# Substitutions in a minibinder against the RelE toxin

The target is RelE, the toxin of a bacterial addiction module. The site considered here combines a helical surface with neighbouring loops and presents both basic and hydrophobic side chains.

Target sequence: MTIKVDKSVHEFVQSLEKPTISKVSRLIDLLEKFGHQLSMPYSKKLSSQLFELRIRGSQEVRIFYTFHQDQAILFHCFIKKTQKTPKRELETTLVKLNNLTTA

The starting design is a helical minibinder of 83 residues with no reliably predicted position on the target.

Starting sequence: SGAWRRYIRRVARRLYRLYRRGDYDGVRRYAARVIREVRGLIEASSADARYLAYAMIVDIYDDLRDGNIEDAIEYLLALLKKL

All structures and binding outcomes here are computed, and none is measured. Each mutant is made from, and compared with, the best design so far, called the baseline. Substitutions always refer to the binder.

1. The predicted effect of D59Q, D62S and K82V on binding is negative. They remove two acidic side chains from helix 3 and a basic one from helix 4. Neither design has a dependable pose, so contacts cannot explain the decline. The starting design remains the baseline.

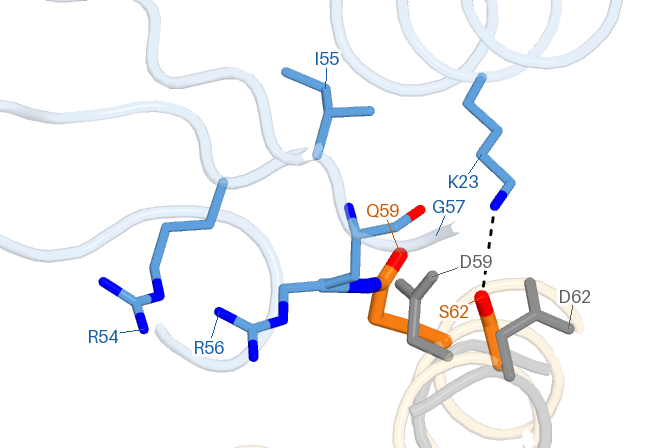
D59Q and D62S near target Lys23 and Arg54 to Gly57, with the old binder laid onto the new pose (old side chains gray, new ones orange, target residues blue). Only one of the repeated predictions is pictured each time, with dashes for its possible hydrogen bonds; some don't hold up in repeat predictions, and the text doesn't count them.

2. Our model estimates that D62E boosts binding. The binder now adopts a defined pose, in which Glu62 on helix 3 forms a salt bridge with target Arg26. The extra methylene may help the carboxylate reach its partner in this design. D62E is carried forward.

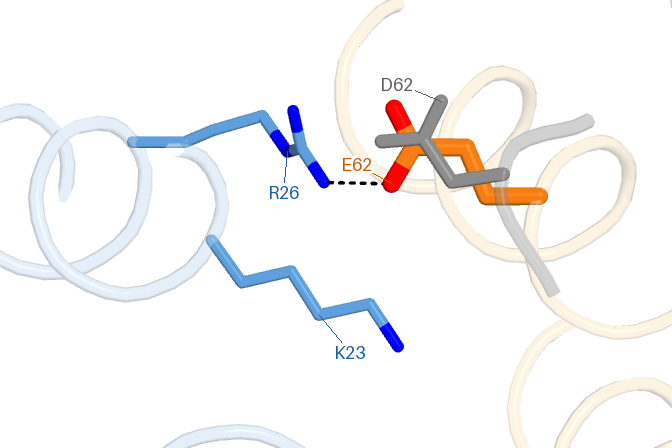
D62E with target Lys23 and Arg26.

3. In the modelled complex, M56W is a strongly affinity-reducing change. Met56 on helix 3 rests against target Tyr42 and hydrogen-bonds to it through the binder backbone, whereas the mutant cannot be placed reliably. The rigid indole is probably too bulky for this spot, and Met56 stays.

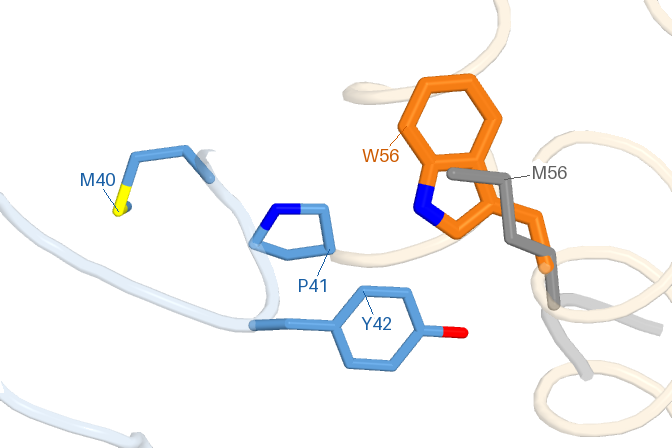
M56W with target Met40, Pro41 and Tyr42.

4. D59V is predicted to leave the binder far less able to bind. Asp59 on helix 3 pairs with target Arg26, and both contacts and hydrogen-bonds to target Tyr42. Valine can make neither polar interaction, which may be why the pose becomes uncertain. Asp59 is retained.

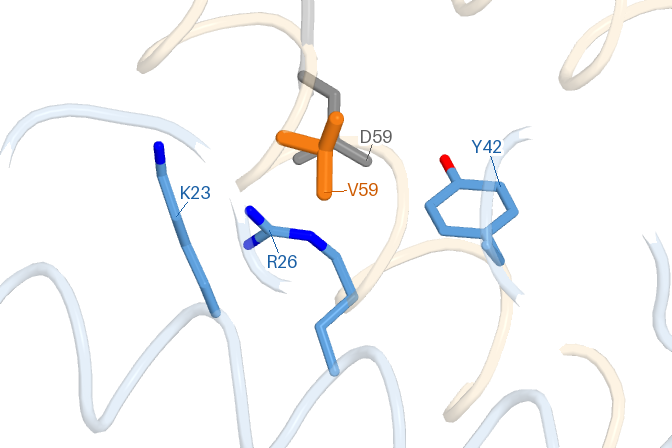
D59V, laid onto the earlier design's pose, with target Lys23, Arg26 and Tyr42.

5. Judged against the baseline, the computed effect of N68F on binding is a large reduction. Asn68, in a binder loop, lies against target Gly57, while the mutant has no settled placement. A small polar residue may suit this close approach to the target backbone better than an aromatic ring. The baseline stands.

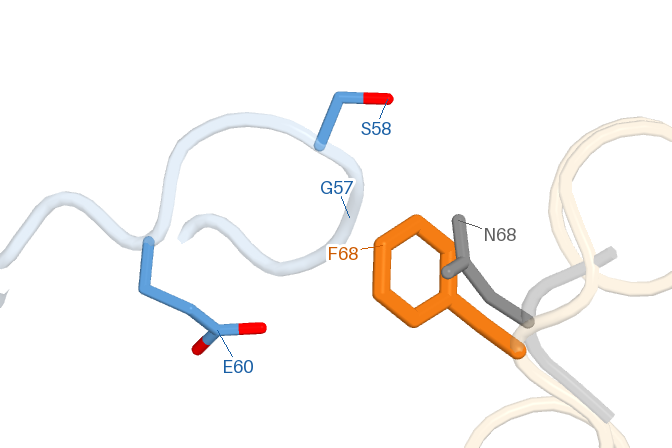
N68F, laid onto the earlier design's pose, with target Gly57, Ser58 and Glu60.

6. The predicted effect of V58I, Y75I and K81E on binding is positive. On helix 3, Ile58 only grazes target Arg26, against which Val58 packs. On helix 4, Ile75 brushes target Tyr42 where Tyr75 covers both Pro41 and Tyr42, and position 81 makes no lasting contact in either form.

Elsewhere, binder Tyr51 gains target Phe34, Met56 gains target Pro41, and Lys82 hydrogen-bonds to the backbone of target Met40. Binder Asp48, Tyr51 and Ala55 lose packing against target Lys33, Asp29 and Arg26, respectively. The benefit may come from this reseating, but no single substitution can be credited. All three are carried forward.

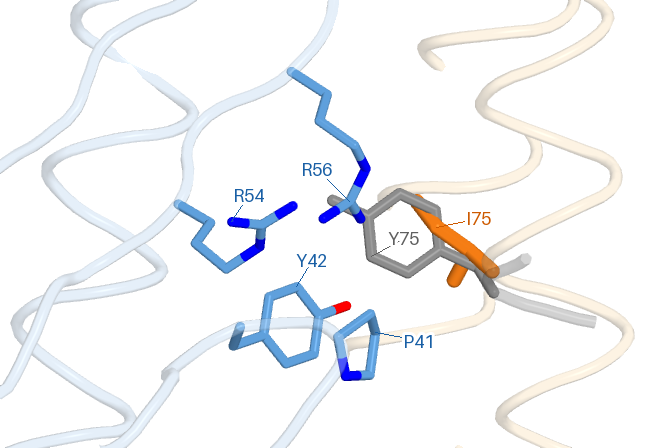
Y75I with target Pro41, Tyr42, Arg54 and Arg56.

7. Our model estimates that L52M, M56R and D63P greatly diminish binding. In the baseline, Leu52 sits against target Leu30, Phe34 and Tyr42, Met56 meets target Pro41 and Tyr42, and Asp63 pairs with target Lys23. The mutant lacks a trustworthy pose. Proline may distort helix 3, and arginine brings charge to a nonpolar contact, but their effects cannot be separated from that of L52M. None is kept.

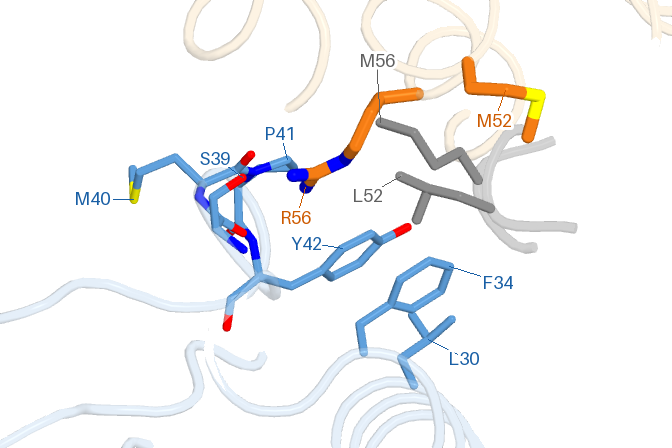
L52M and M56R, laid onto the earlier design's pose, with target Leu30, Phe34, Pro41 and Tyr42.

8. In the modelled complex, E62P is a strongly affinity-reducing change. Proline removes the carboxylate that pairs with target Arg26, and the binder's placement becomes unclear. Lacking an amide hydrogen, proline probably also disrupts helix 3. Glu62 stays.

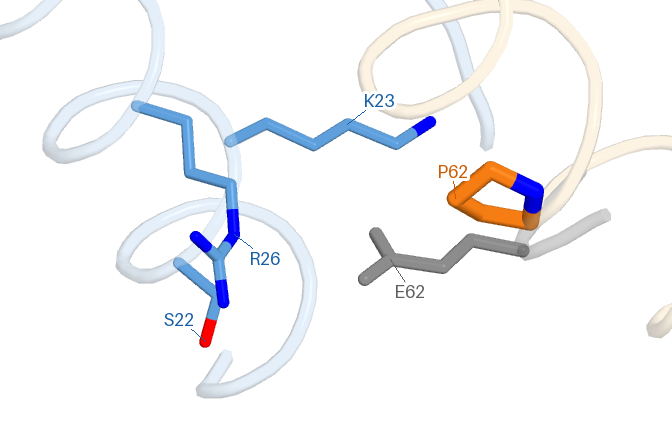
E62P with target Ser22, Lys23 and Arg26.

9. M56F is expected to leave the binder less able to bind. Phenylalanine keeps methionine's contacts with target Pro41 and Tyr42, and binder Ile75 gains Pro41, but binder Lys82 loses its hydrogen bond to target Met40. Together with M56W, this suggests that a flexible chain fits here better than a ring. Met56 is retained.

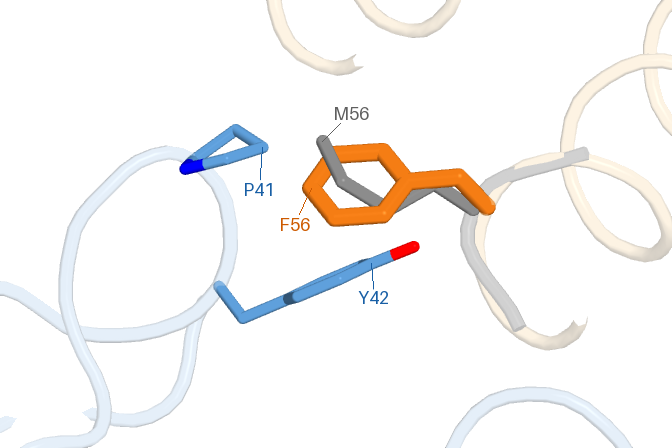
M56F with target Pro41 and Tyr42.

10. Judged against the baseline, the computed effect of D71V on binding is a large improvement. Asp71 on helix 4 hydrogen-bonds to the backbone of target Gly57 but lies near the like charge of target Glu60. Valine instead rests against target Arg56. Relief of repulsion and the new packing apparently outweigh the lost hydrogen bond. D71V joins the baseline.

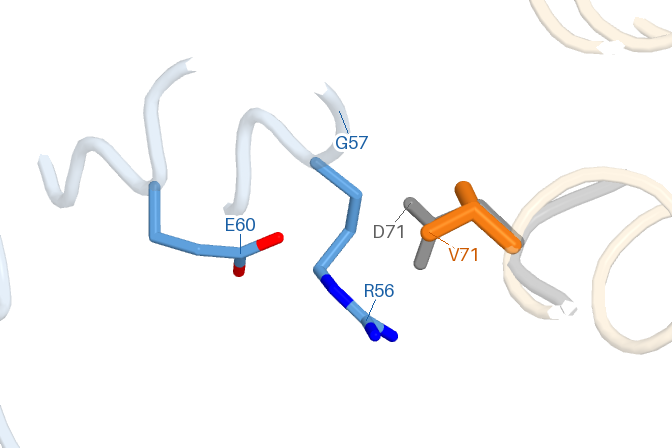
D71V with target Arg56, Gly57 and Glu60.

11. The predicted effect of E62L, E74D and I75M on binding is strongly negative. Leu62 touches target Arg26 but cannot keep the salt bridge. On helix 4, Asp74 preserves the bridge to target Arg56, and Met75 adds packing against target Pro41 and Tyr42. Binder Asp48 loses target Lys33 and Phe34, and Leu52 loses target Leu30. Weaker anchoring of helix 3 is a plausible cause, though no substitution is isolated. The baseline stands.

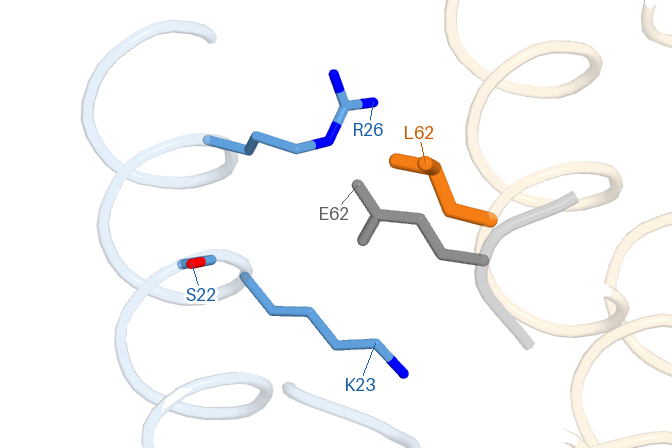
E62L with target Ser22, Lys23 and Arg26.

12. Our model estimates that D59E leaves binding essentially unchanged. Glutamate keeps the packing and hydrogen bond with target Tyr42 while switching its salt bridge from target Arg26 to Lys23, and binder Ile75 gains target Pro41. One ion pair seems to compensate for the other. Asp59 stays.

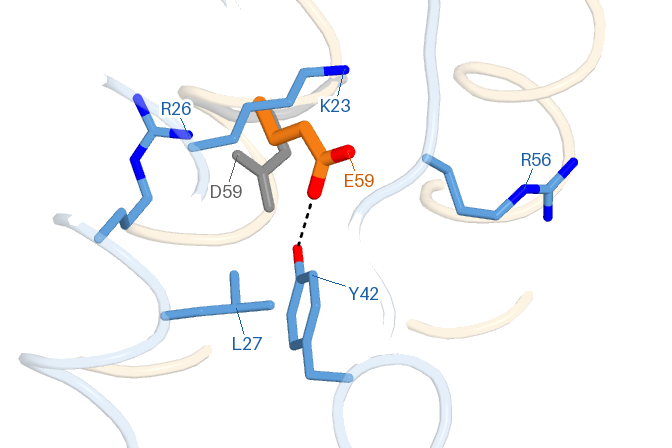
D59E with target Lys23, Arg26 and Tyr42.

13. In the modelled complex, Y51F, N68Y and I75F together are strongly affinity-reducing. On helix 3, Phe51 keeps target Leu30 and Lys33 but trades Phe34 for Asp29. Tyr68 reaches target Ser58 as well as Gly57, and Phe75 spreads over target Pro41, Tyr42 and Arg56. Binder Met56 gains a backbone hydrogen bond to target Tyr42, but Asp48 loses its bridge to target Lys33 and Leu52 leaves target Leu30. The larger side chains may shift helix 3, although their individual roles are unresolved. None is kept.

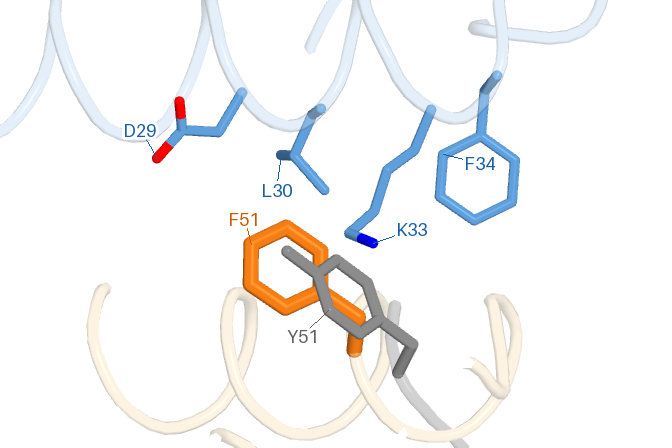
Y51F with target Asp29, Leu30, Lys33 and Phe34.

14. S45A, I58V and V71D are predicted to leave the binder far less able to bind. Loop position 45 has no persistent target contact, and either residue at 58 lies against target Arg26. Asp71 gains a salt bridge to target Arg56 but again approaches target Glu60, while binder Leu52 loses target Tyr42. Renewed repulsion is a likely contributor, given mutant 10. The baseline is unchanged.

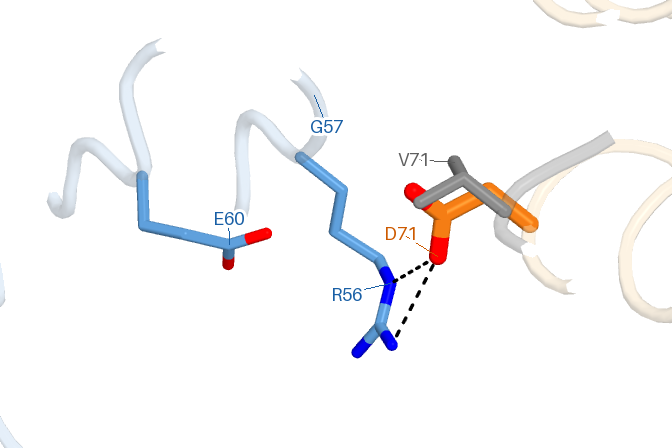
V71D with target Arg56, Gly57 and Glu60.

15. Judged against the baseline, the computed effect of A78L on binding is a reduction. Both side chains contact target Pro41 from helix 4, but with leucine, binder Leu52 loses target Leu30 and Lys82 loses its hydrogen bond to target Ser39. The added bulk may wedge the surfaces apart. Ala78 stays.

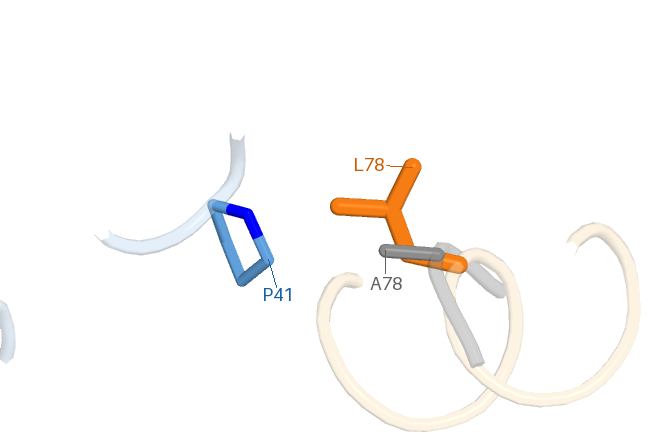
A78L with target Pro41.

16. The predicted effect of E62D on binding is neutral. Aspartate maintains the salt bridge with target Arg26. The advantage of glutamate in mutant 2 therefore seems to depend on the surrounding design, with charge now mattering more than length. Glu62 is retained.

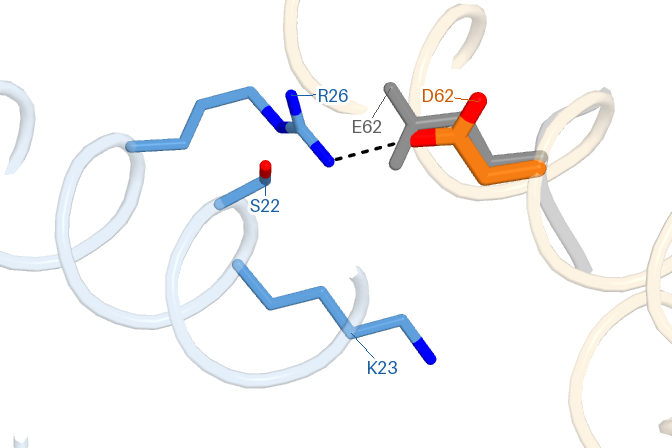
E62D with target Ser22, Lys23 and Arg26.

The best design is mutant 10, which carries V58I, D62E, D71V, Y75I and K81E. It has a confidently modelled interface and is predicted to bind far better than the starting design.

Final sequence: SGAWRRYIRRVARRLYRLYRRGDYDGVRRYAARVIREVRGLIEASSADARYLAYAMIIDIYEDLRDGNIEVAIEILLALLEKL

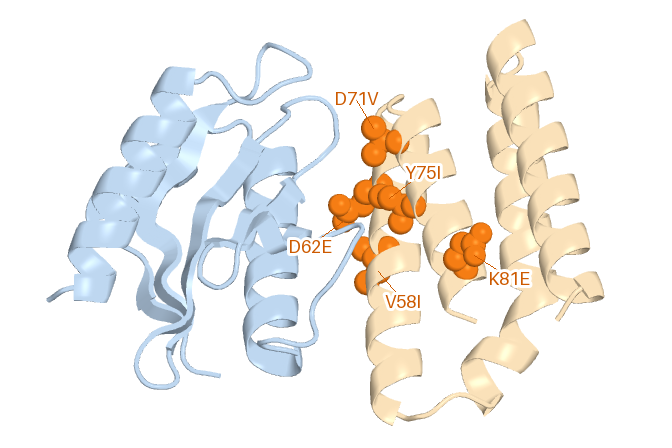
The final complex, with the target pale blue, the binder pale orange and side chains that differ from the start as orange spheres.

The predictions favor a binder that meets the target's basic residues with acids: Asp48 for Lys33, Asp59 and Glu62 for Arg26, Asp63 for Lys23, and Glu74 for Arg56. In the final design, either acid serves at 59 or 62. Among these ion pairs, binder Tyr51, Leu52, Ala55 and Met56 cover the hydrophobic surface of target Leu30, Phe34, Pro41 and Tyr42. Binder Ile58 rests against target Arg26, and Lys82 hydrogen-bonds to target Ser39 and Met40.

They also favor modest side chains opposite the target's loops: flexible methionine at 56, asparagine at 68, uncharged valine at 71 and alanine at 78. They disfavor an acid near target Glu60, loss of charge at 59 or 62, proline in helix 3, aromatic rings at 56 or 68, and extra bulk at 78.